# Editing a minibinder against a putative biotin carboxyl carrier protein

The surface the binder covers is a patch of strands and loops, part nonpolar and part charged, on a putative biotin carboxyl carrier protein from Corynebacterium. The binder has 75 residues and meets this patch with its second and third helices and the loop between them.

Target sequence: MNKEQSNMDGKVNRMDICAPFAGVVHYHVTPGQRVEPGETLAVVEAVKLEAPVVSPVAGTVGSLDRDDFSNVDGGDRIVAITD

Starting binder: SLIEEVEEELEELVEKYPDKINPEIAHNIKMIKKALELIKDLMEKGEISKEEAEENLKQIRKFMKVIEKMLEELQ

Modelled complex:
């Protein structure tokens, strides 16, 4: 069995978006939603730090990997964008 | 400073895998750079403590480890 998704014959079919630091994630999108580059997917709120997490590409919101308003650590996957 | 140390670590990570920086990884690196800039600005304004900045830098290092793992899988 070949892991074709990790190799992506010339295109990325899935892009995982991660939290930049620890905080509480609040999603601004839902699975199946179309997004454009720069569109806010979520906000990660730490103490006195707040970062919007934006999509770098056009695509469709796949899974939301965390519960809304849950705690995340830096590097945790929070949302995927698919073609 | 701790921020400069993390910036150097990020640069070393990028240099270790120069041909493996795909758009996903480039985006994650950009997010780290923005987060470091924000932490630096907040410290200079006195809006976060040194301890709060250190905790956020630990989280950024965790994210850098995730990125390193992604880069290793591309080799």
């Amino acid at each position: 069995m070949n892991k074709e998704q990790s190799n992506m014959d010339g295109k990325v079919n899935r892009m995982d978006i991660c939290a930049p630091f620890a905080g509480v994630v609040h999603y601004h999108v839902t699975p199946g939603q179309r997004v454009e580059p720069g569109e806010t997917l979520a906000v990660v709120e730490a103490v006195k730090l707040e970062a919007p997490v934006v999509s770098p590409v056009a695509g469709t919101v796949g899974s939301l990997d965390r519960d809304d308003f849950s705690n995340v650590d830096g590097g945790d996957r929070i949302v995927a964008i698919t073609d | 400073s701790l921020i400069e140390e993390v910036e150097e670590e990020l640069e070393e990570l990028v240099e270790k895998y120069p041909d493996k920086i795909n758009p996903e990884i480039a985006h994650n690196i950009k997010m780290i750079k923005k987060a470091l800039e924000l932490i630096k600005d907040l410290m200079e304004k006195g809006e976060i403590s040194k301890e709060e900045a250190e905790e956020n830098l630990k989280q950024i290092r965790k994210f850098m480890k995730v990125i390193e793992k992604m880069l290793e899988e591309l080799q």

All structures and outcomes here are computed, and none is measured. Every edit is to the binder, and each trial is compared with the baseline, the best design so far.

## Trial 1

What do M31->N and E47->L do to the predicted strength of the complex?

Result: They weaken it. In the baseline, M31 on helix 2 rests against target P20, while loop residue E47 only grazes target K48. The variant cannot be placed reliably, so neither edit can be singled out.

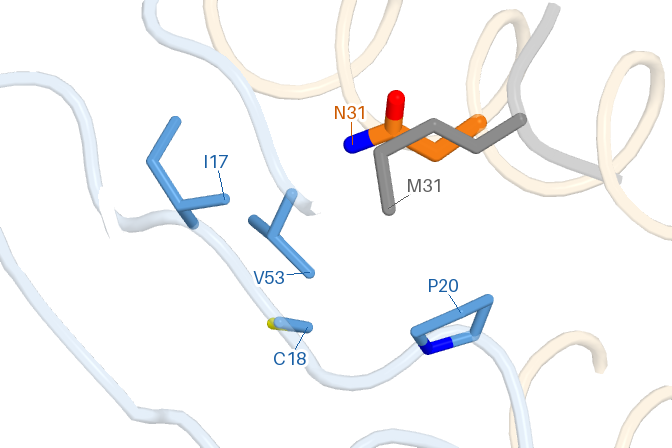
M31->N near target I17, C18, P20 and V53, with the old side chain gray, the new one orange and target residues blue. Only one of the repeated predictions is pictured each time, with dashes for its possible hydrogen bonds; the text counts only contacts that most of the models share.

## Trial 2

Would dropping the variant with P23->F and M31->S mean missing a better binder?

Result: No, predicted binding is about the same, and the baseline stays. On helix 2, the ring of F23 covers target M15, P56 and V57, where proline only brushed M15. The small S31 nearly lets go of target P20, so a gain and a loss may cancel.

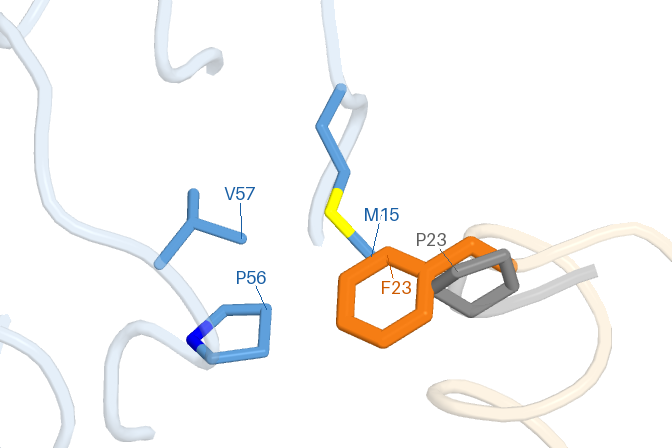
P23->F beside target M15, P56 and V57.

## Trial 3

Are E52->Q and F63->E tolerated without loss of predicted affinity?

Result: No, it falls. On helix 3, E52 scarcely reaches target V47, but F63 lies across target C18, A19, P20, G74 and G75. The variant has no dependable pose, though a charge is plausibly a poor substitute for that ring.

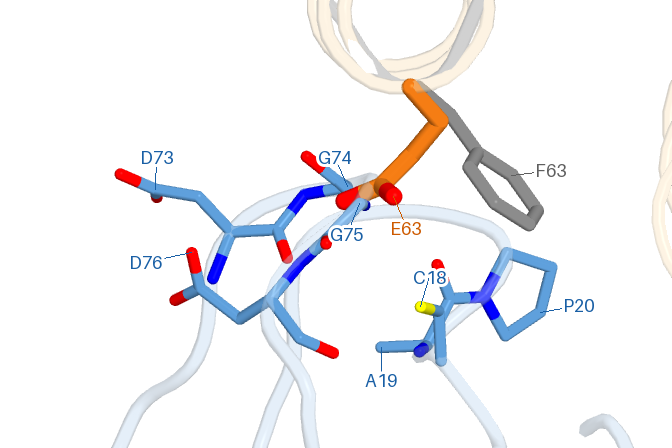
F63->E, laid onto the earlier design's pose, near target C18, A19, P20, G74 and G75.

## Trial 4

If the budget covers only improvements, does E24->Q with F63->E qualify?

Result: It doesn't; predicted binding goes down. Glutamine removes a negative charge near target D16 from helix 2, where E24 touches target M15. The pose is again uncertain, and the shared F63->E is the likelier cause, although it is never tested alone.

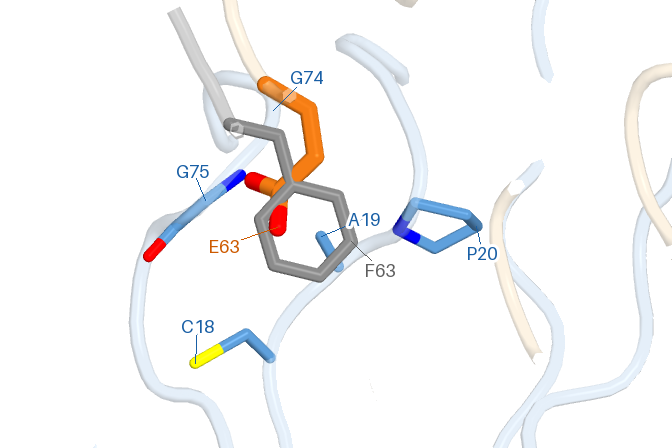
F63->E with target C18, A19, P20, G74 and G75.

## Trial 5

What does Q59->G do to the modelled complex?

Result: It strengthens it greatly, and this variant becomes the baseline. Q59 on helix 3 lies against target F21 and A22 and hydrogen bonds to the backbone of target G74. Glycine only skims these residues and target P20. Lost contacts do not explain a gain, but removing the side chain may let the helix settle more comfortably against the target's loops.

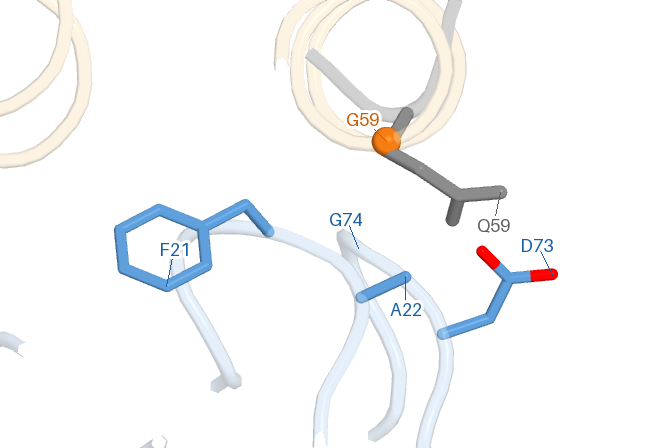
Q59->G near target F21, A22, D73 and G74.

## Trial 6

Would skipping L38->V with G59->Y pass over a better binder?

Result: No, predicted binding declines steeply. Valine shortens a helix 2 side chain that meets target L49, and tyrosine puts a large ring beside target F21 and A22. Crowding is a reasonable guess, but no trustworthy pose emerges to confirm it.

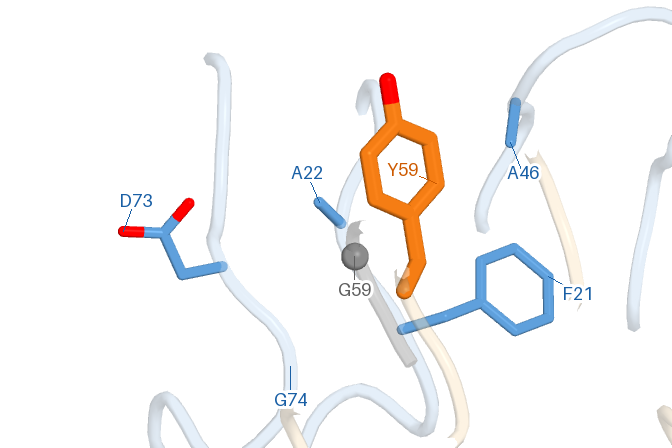
G59->Y near target F21, A22, A46, D73 and G74.

## Trial 7

Does predicted affinity survive M31->A and N56->S?

Result: No, it drops sharply, and the binder's placement is unclear. In the baseline, N56 on helix 3 touches target L49 and hydrogen bonds to the backbone of target V47. Shrinking it along with M31, which meets target P20, may remove too much support.

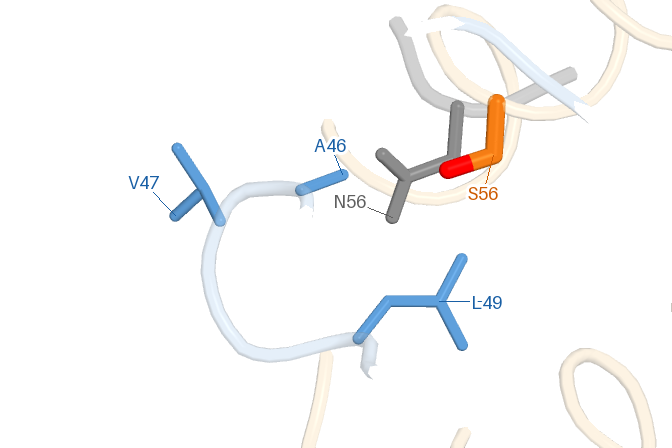
N56->S beside target A46, V47 and L49.

## Trial 8

Does N56->L with E68->L earn a place on a budget reserved for gains?

Result: It does; predicted binding goes up, and both edits enter the baseline. L56 gives up the hydrogen bond to target V47 but spans target F21 and L49, a nonpolar pair suited to leucine. Binder I39 loses its contact with target L49. Position 68 on helix 3 has no lasting target contact either way, so L56 is the likelier contributor, though it is not isolated.

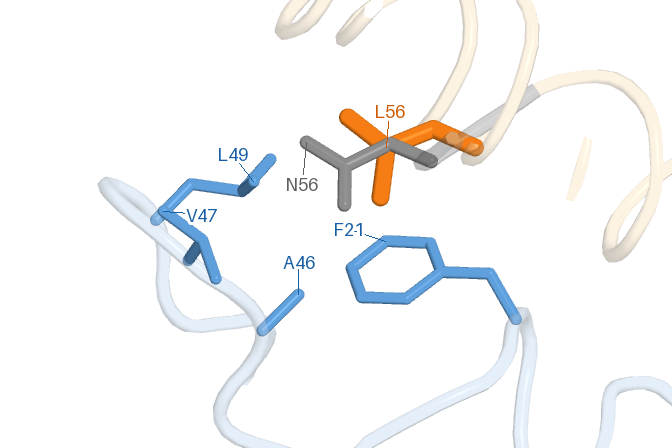
N56->L among target F21, A46, V47 and L49.

## Trial 9

How do I60->R and K62->N affect the computed strength of the complex?

Result: They weaken it greatly. On helix 3, I60 lightly touches target P20 and F21, and K62 forms a salt bridge with target D73. Neither replacement holds a target contact, and binder V66 leaves target G75. New hydrogen bonds from binder N28 to the backbone of target D16 and C18 apparently cannot compensate.

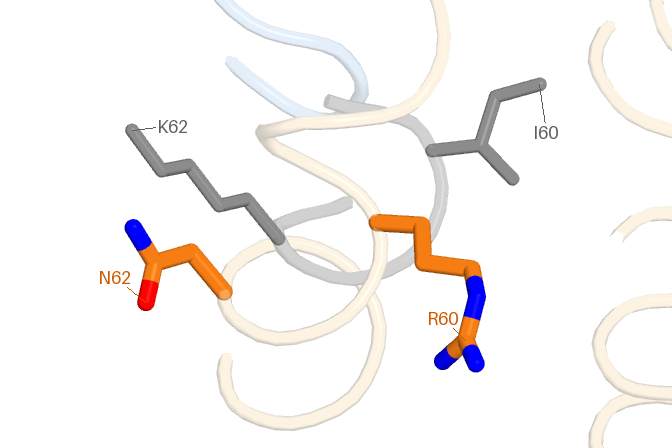
K62->N and I60->R, with the old binder laid onto the new pose and no target residue close enough to draw.

## Trial 10

Is a better binder lost by leaving E24->K with G59->Y off the panel?

Result: No, predicted binding is much poorer. E24 now hydrogen bonds to the backbone of target D16 despite their like charges. Lysine could complement that aspartate, but the pose is too uncertain to tell. Both variants carrying Y59 fare badly, which suggests there is little room there.

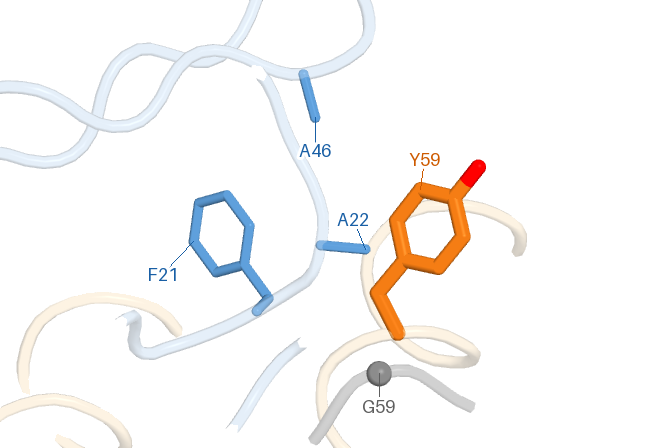
G59->Y beside target F21, A22 and A46.

## Trial 11

Are H27->Y and V66->T tolerated in the prediction?

Result: No, expected affinity falls a long way. On helix 2, Y27 keeps histidine's hydrogen bond to the backbone of target V54 and its contact with target P56, but leans on target I17 instead of V54. On helix 3, the more polar T66 loosens valine's contact with target G75. These modest shifts do not clearly explain so large a loss.

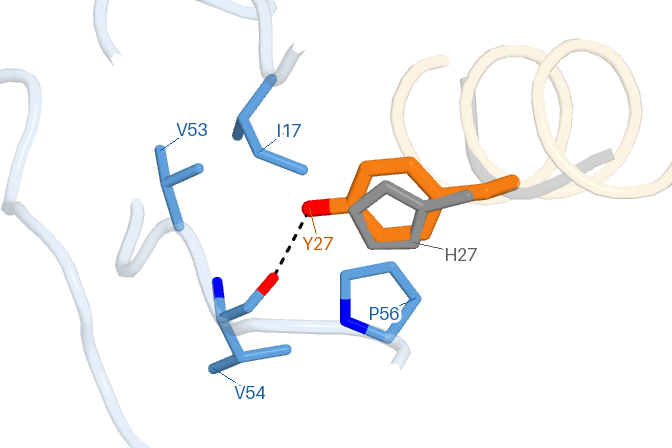
H27->Y among target I17, V53, V54 and P56.

## Trial 12

With funds only for tighter predicted binders, does E24->D qualify?

Result: It doesn't; predicted binding goes far down. Aspartate still touches target M15 but loses the hydrogen bond to the backbone of target D16, and binder H27 loses its bond to target V54. The side chain keeps its charge and is one carbon shorter, so reach probably matters here.

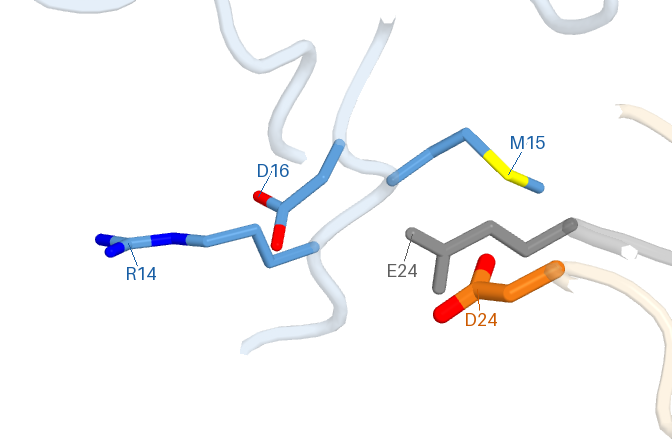
E24->D beside target R14, M15 and D16.

## Trial 13

What do I60->M and F63->L do to the modelled complex?

Result: They weaken it severely. M60 sits more firmly on target F21, and binder M31 picks up target V53. L63, however, keeps only target P20 and G75, giving up C18, A19 and G74. Leucine probably cannot cover this stretch as a flat ring does.

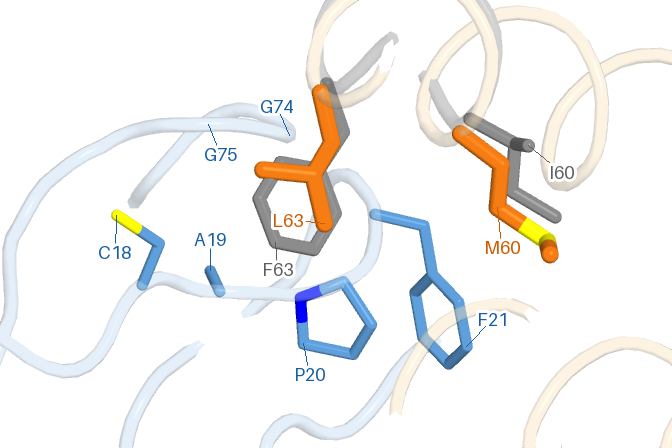
F63->L and I60->M with target C18, A19, P20, F21, G74 and G75.

## Trial 14

Would discarding N28->D with M70->K mean missing a better binder?

Result: Yes, it is predicted to bind better, and it becomes the baseline. Positions 28 on helix 2 and 70 on helix 3 go from grazing target C18 to grazing target D16 as well, and binder E24 gains packing against D16. K70 may complement that aspartate, but D28 adds a like charge, so the contacts leave the gain largely unexplained.

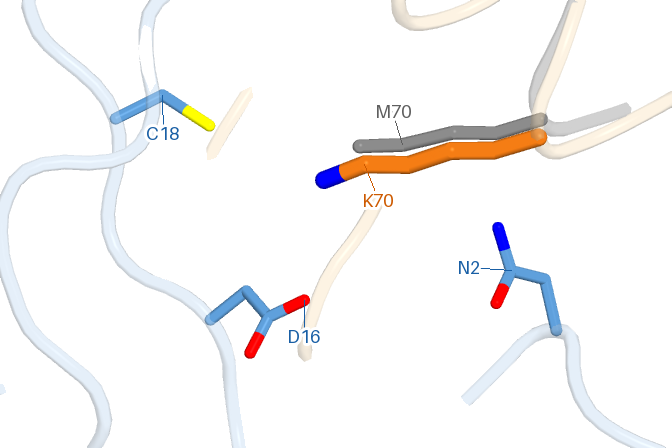
M70->K near target N2, D16 and C18.

## Trial 15

Can the binder take E52->K and L56->E without losing predicted affinity?

Result: No, the loss is large. In this baseline E52 forms a salt bridge with target K48, which lysine cannot make. E56 keeps target L49 but loses F21. Binder I48 also leaves target K48, while binder I39 regains target L49. Both new charges look mismatched, one near a lysine and the other on a nonpolar surface.

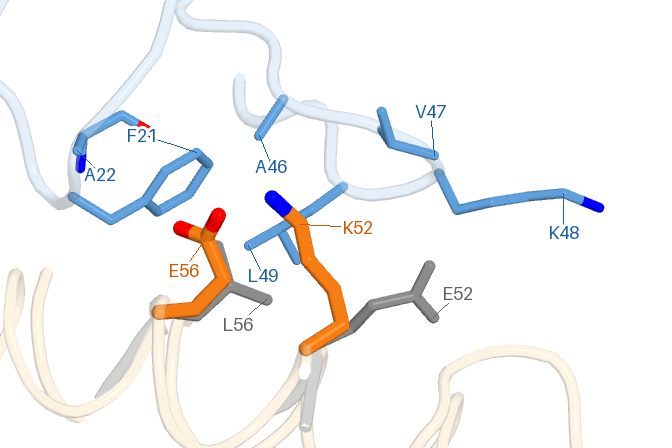
L56->E and E52->K near target F21, V47, K48 and L49.

## Trial 16

Does L56->P with F63->L make the cut if only improvements count?

Result: It doesn't; predicted binding plunges. Binder P56 loses target F21, and proline may also distort helix 3. L63 again covers only target P20 and G75, and binder K62 stops packing against target D73. A new contact between binder M31 and target C18 seems too little in return.

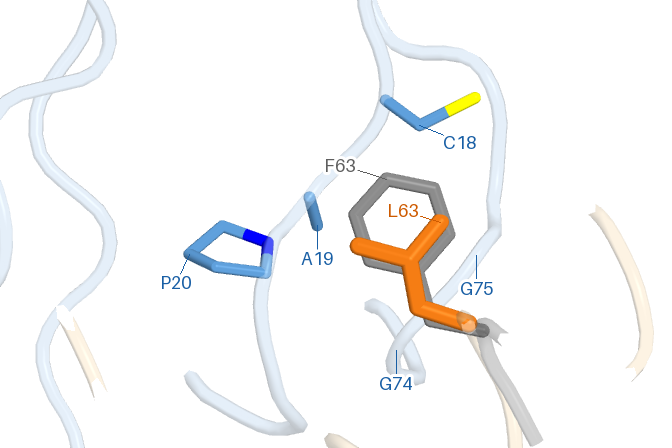
F63->L against target C18, A19, P20, G74 and G75.

## Trial 17

What becomes of the complex's predicted strength with L38->I and E52->P?

Result: It weakens. I38 still meets target L49, whereas P52 loses the packing and salt bridge with target K48. That loss is the more visible explanation, though the edits are not separated.

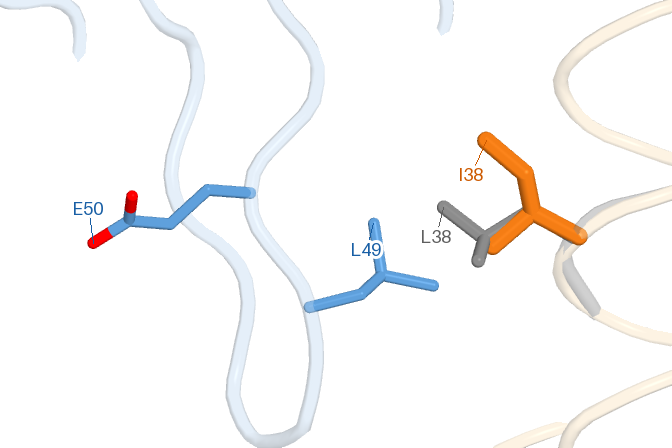
L38->I beside target L49 and E50.

## Trial 18

Would cutting P23->F with V66->A from the panel sacrifice a better binder?

Result: No, predicted binding declines. F23 again covers target M15, P56 and V57, while binder H27 shifts its packing from target V54 to M15. The smaller A66 hardly reaches target G75. In neither pairing does the added ring bring a net gain.

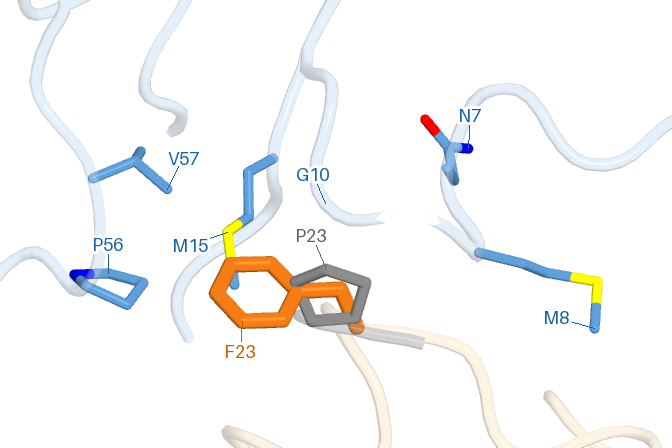
P23->F with target M15, P56 and V57.

## What this target wants from a binder

The best design comes from trial 14 and carries Q59->G, N56->L, E68->L, N28->D and M70->K. It is predicted to bind far better than the start, with a confidently modelled interface.

Final binder: SLIEEVEEELEELVEKYPDKINPEIAHDIKMIKKALELIKDLMEKGEISKEEAEELLKGIRKFMKVILKKLEELQ

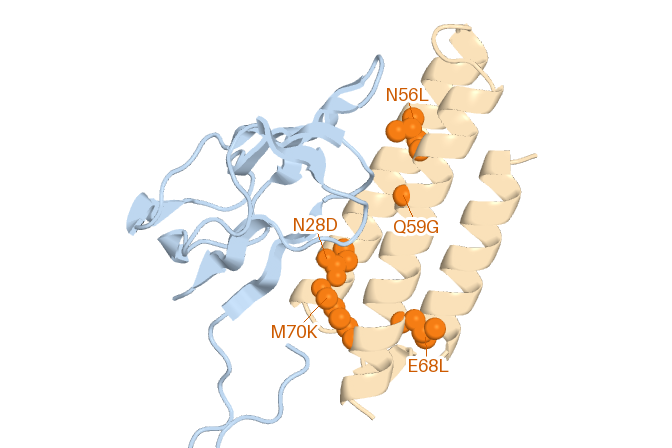
The final complex, with the target pale blue, the binder pale orange and side chains that differ from the start as orange spheres.

The predictions favor a nonpolar center: binder F63 across target C18 to P20, G74 and G75, with V66 beside it and A35, L38, L42 and L56 around target F21 and L49. At binder position 59 they favor glycine, the one gain traced to a single edit.

At the edges, they favor a full-length glutamate at binder position 24 to reach the backbone of target D16, and H27 bonded to the backbone of target V54. Binder E52 pairs with target K48, and binder K62 with target D73.

The predictions argue against shortening E24. Less directly, since these edits come in pairs, they also disfavor bulk at 59, losing the ring at 63, a smaller or more polar residue at 66, charge at 56, proline in helix 3 and breaking either salt bridge.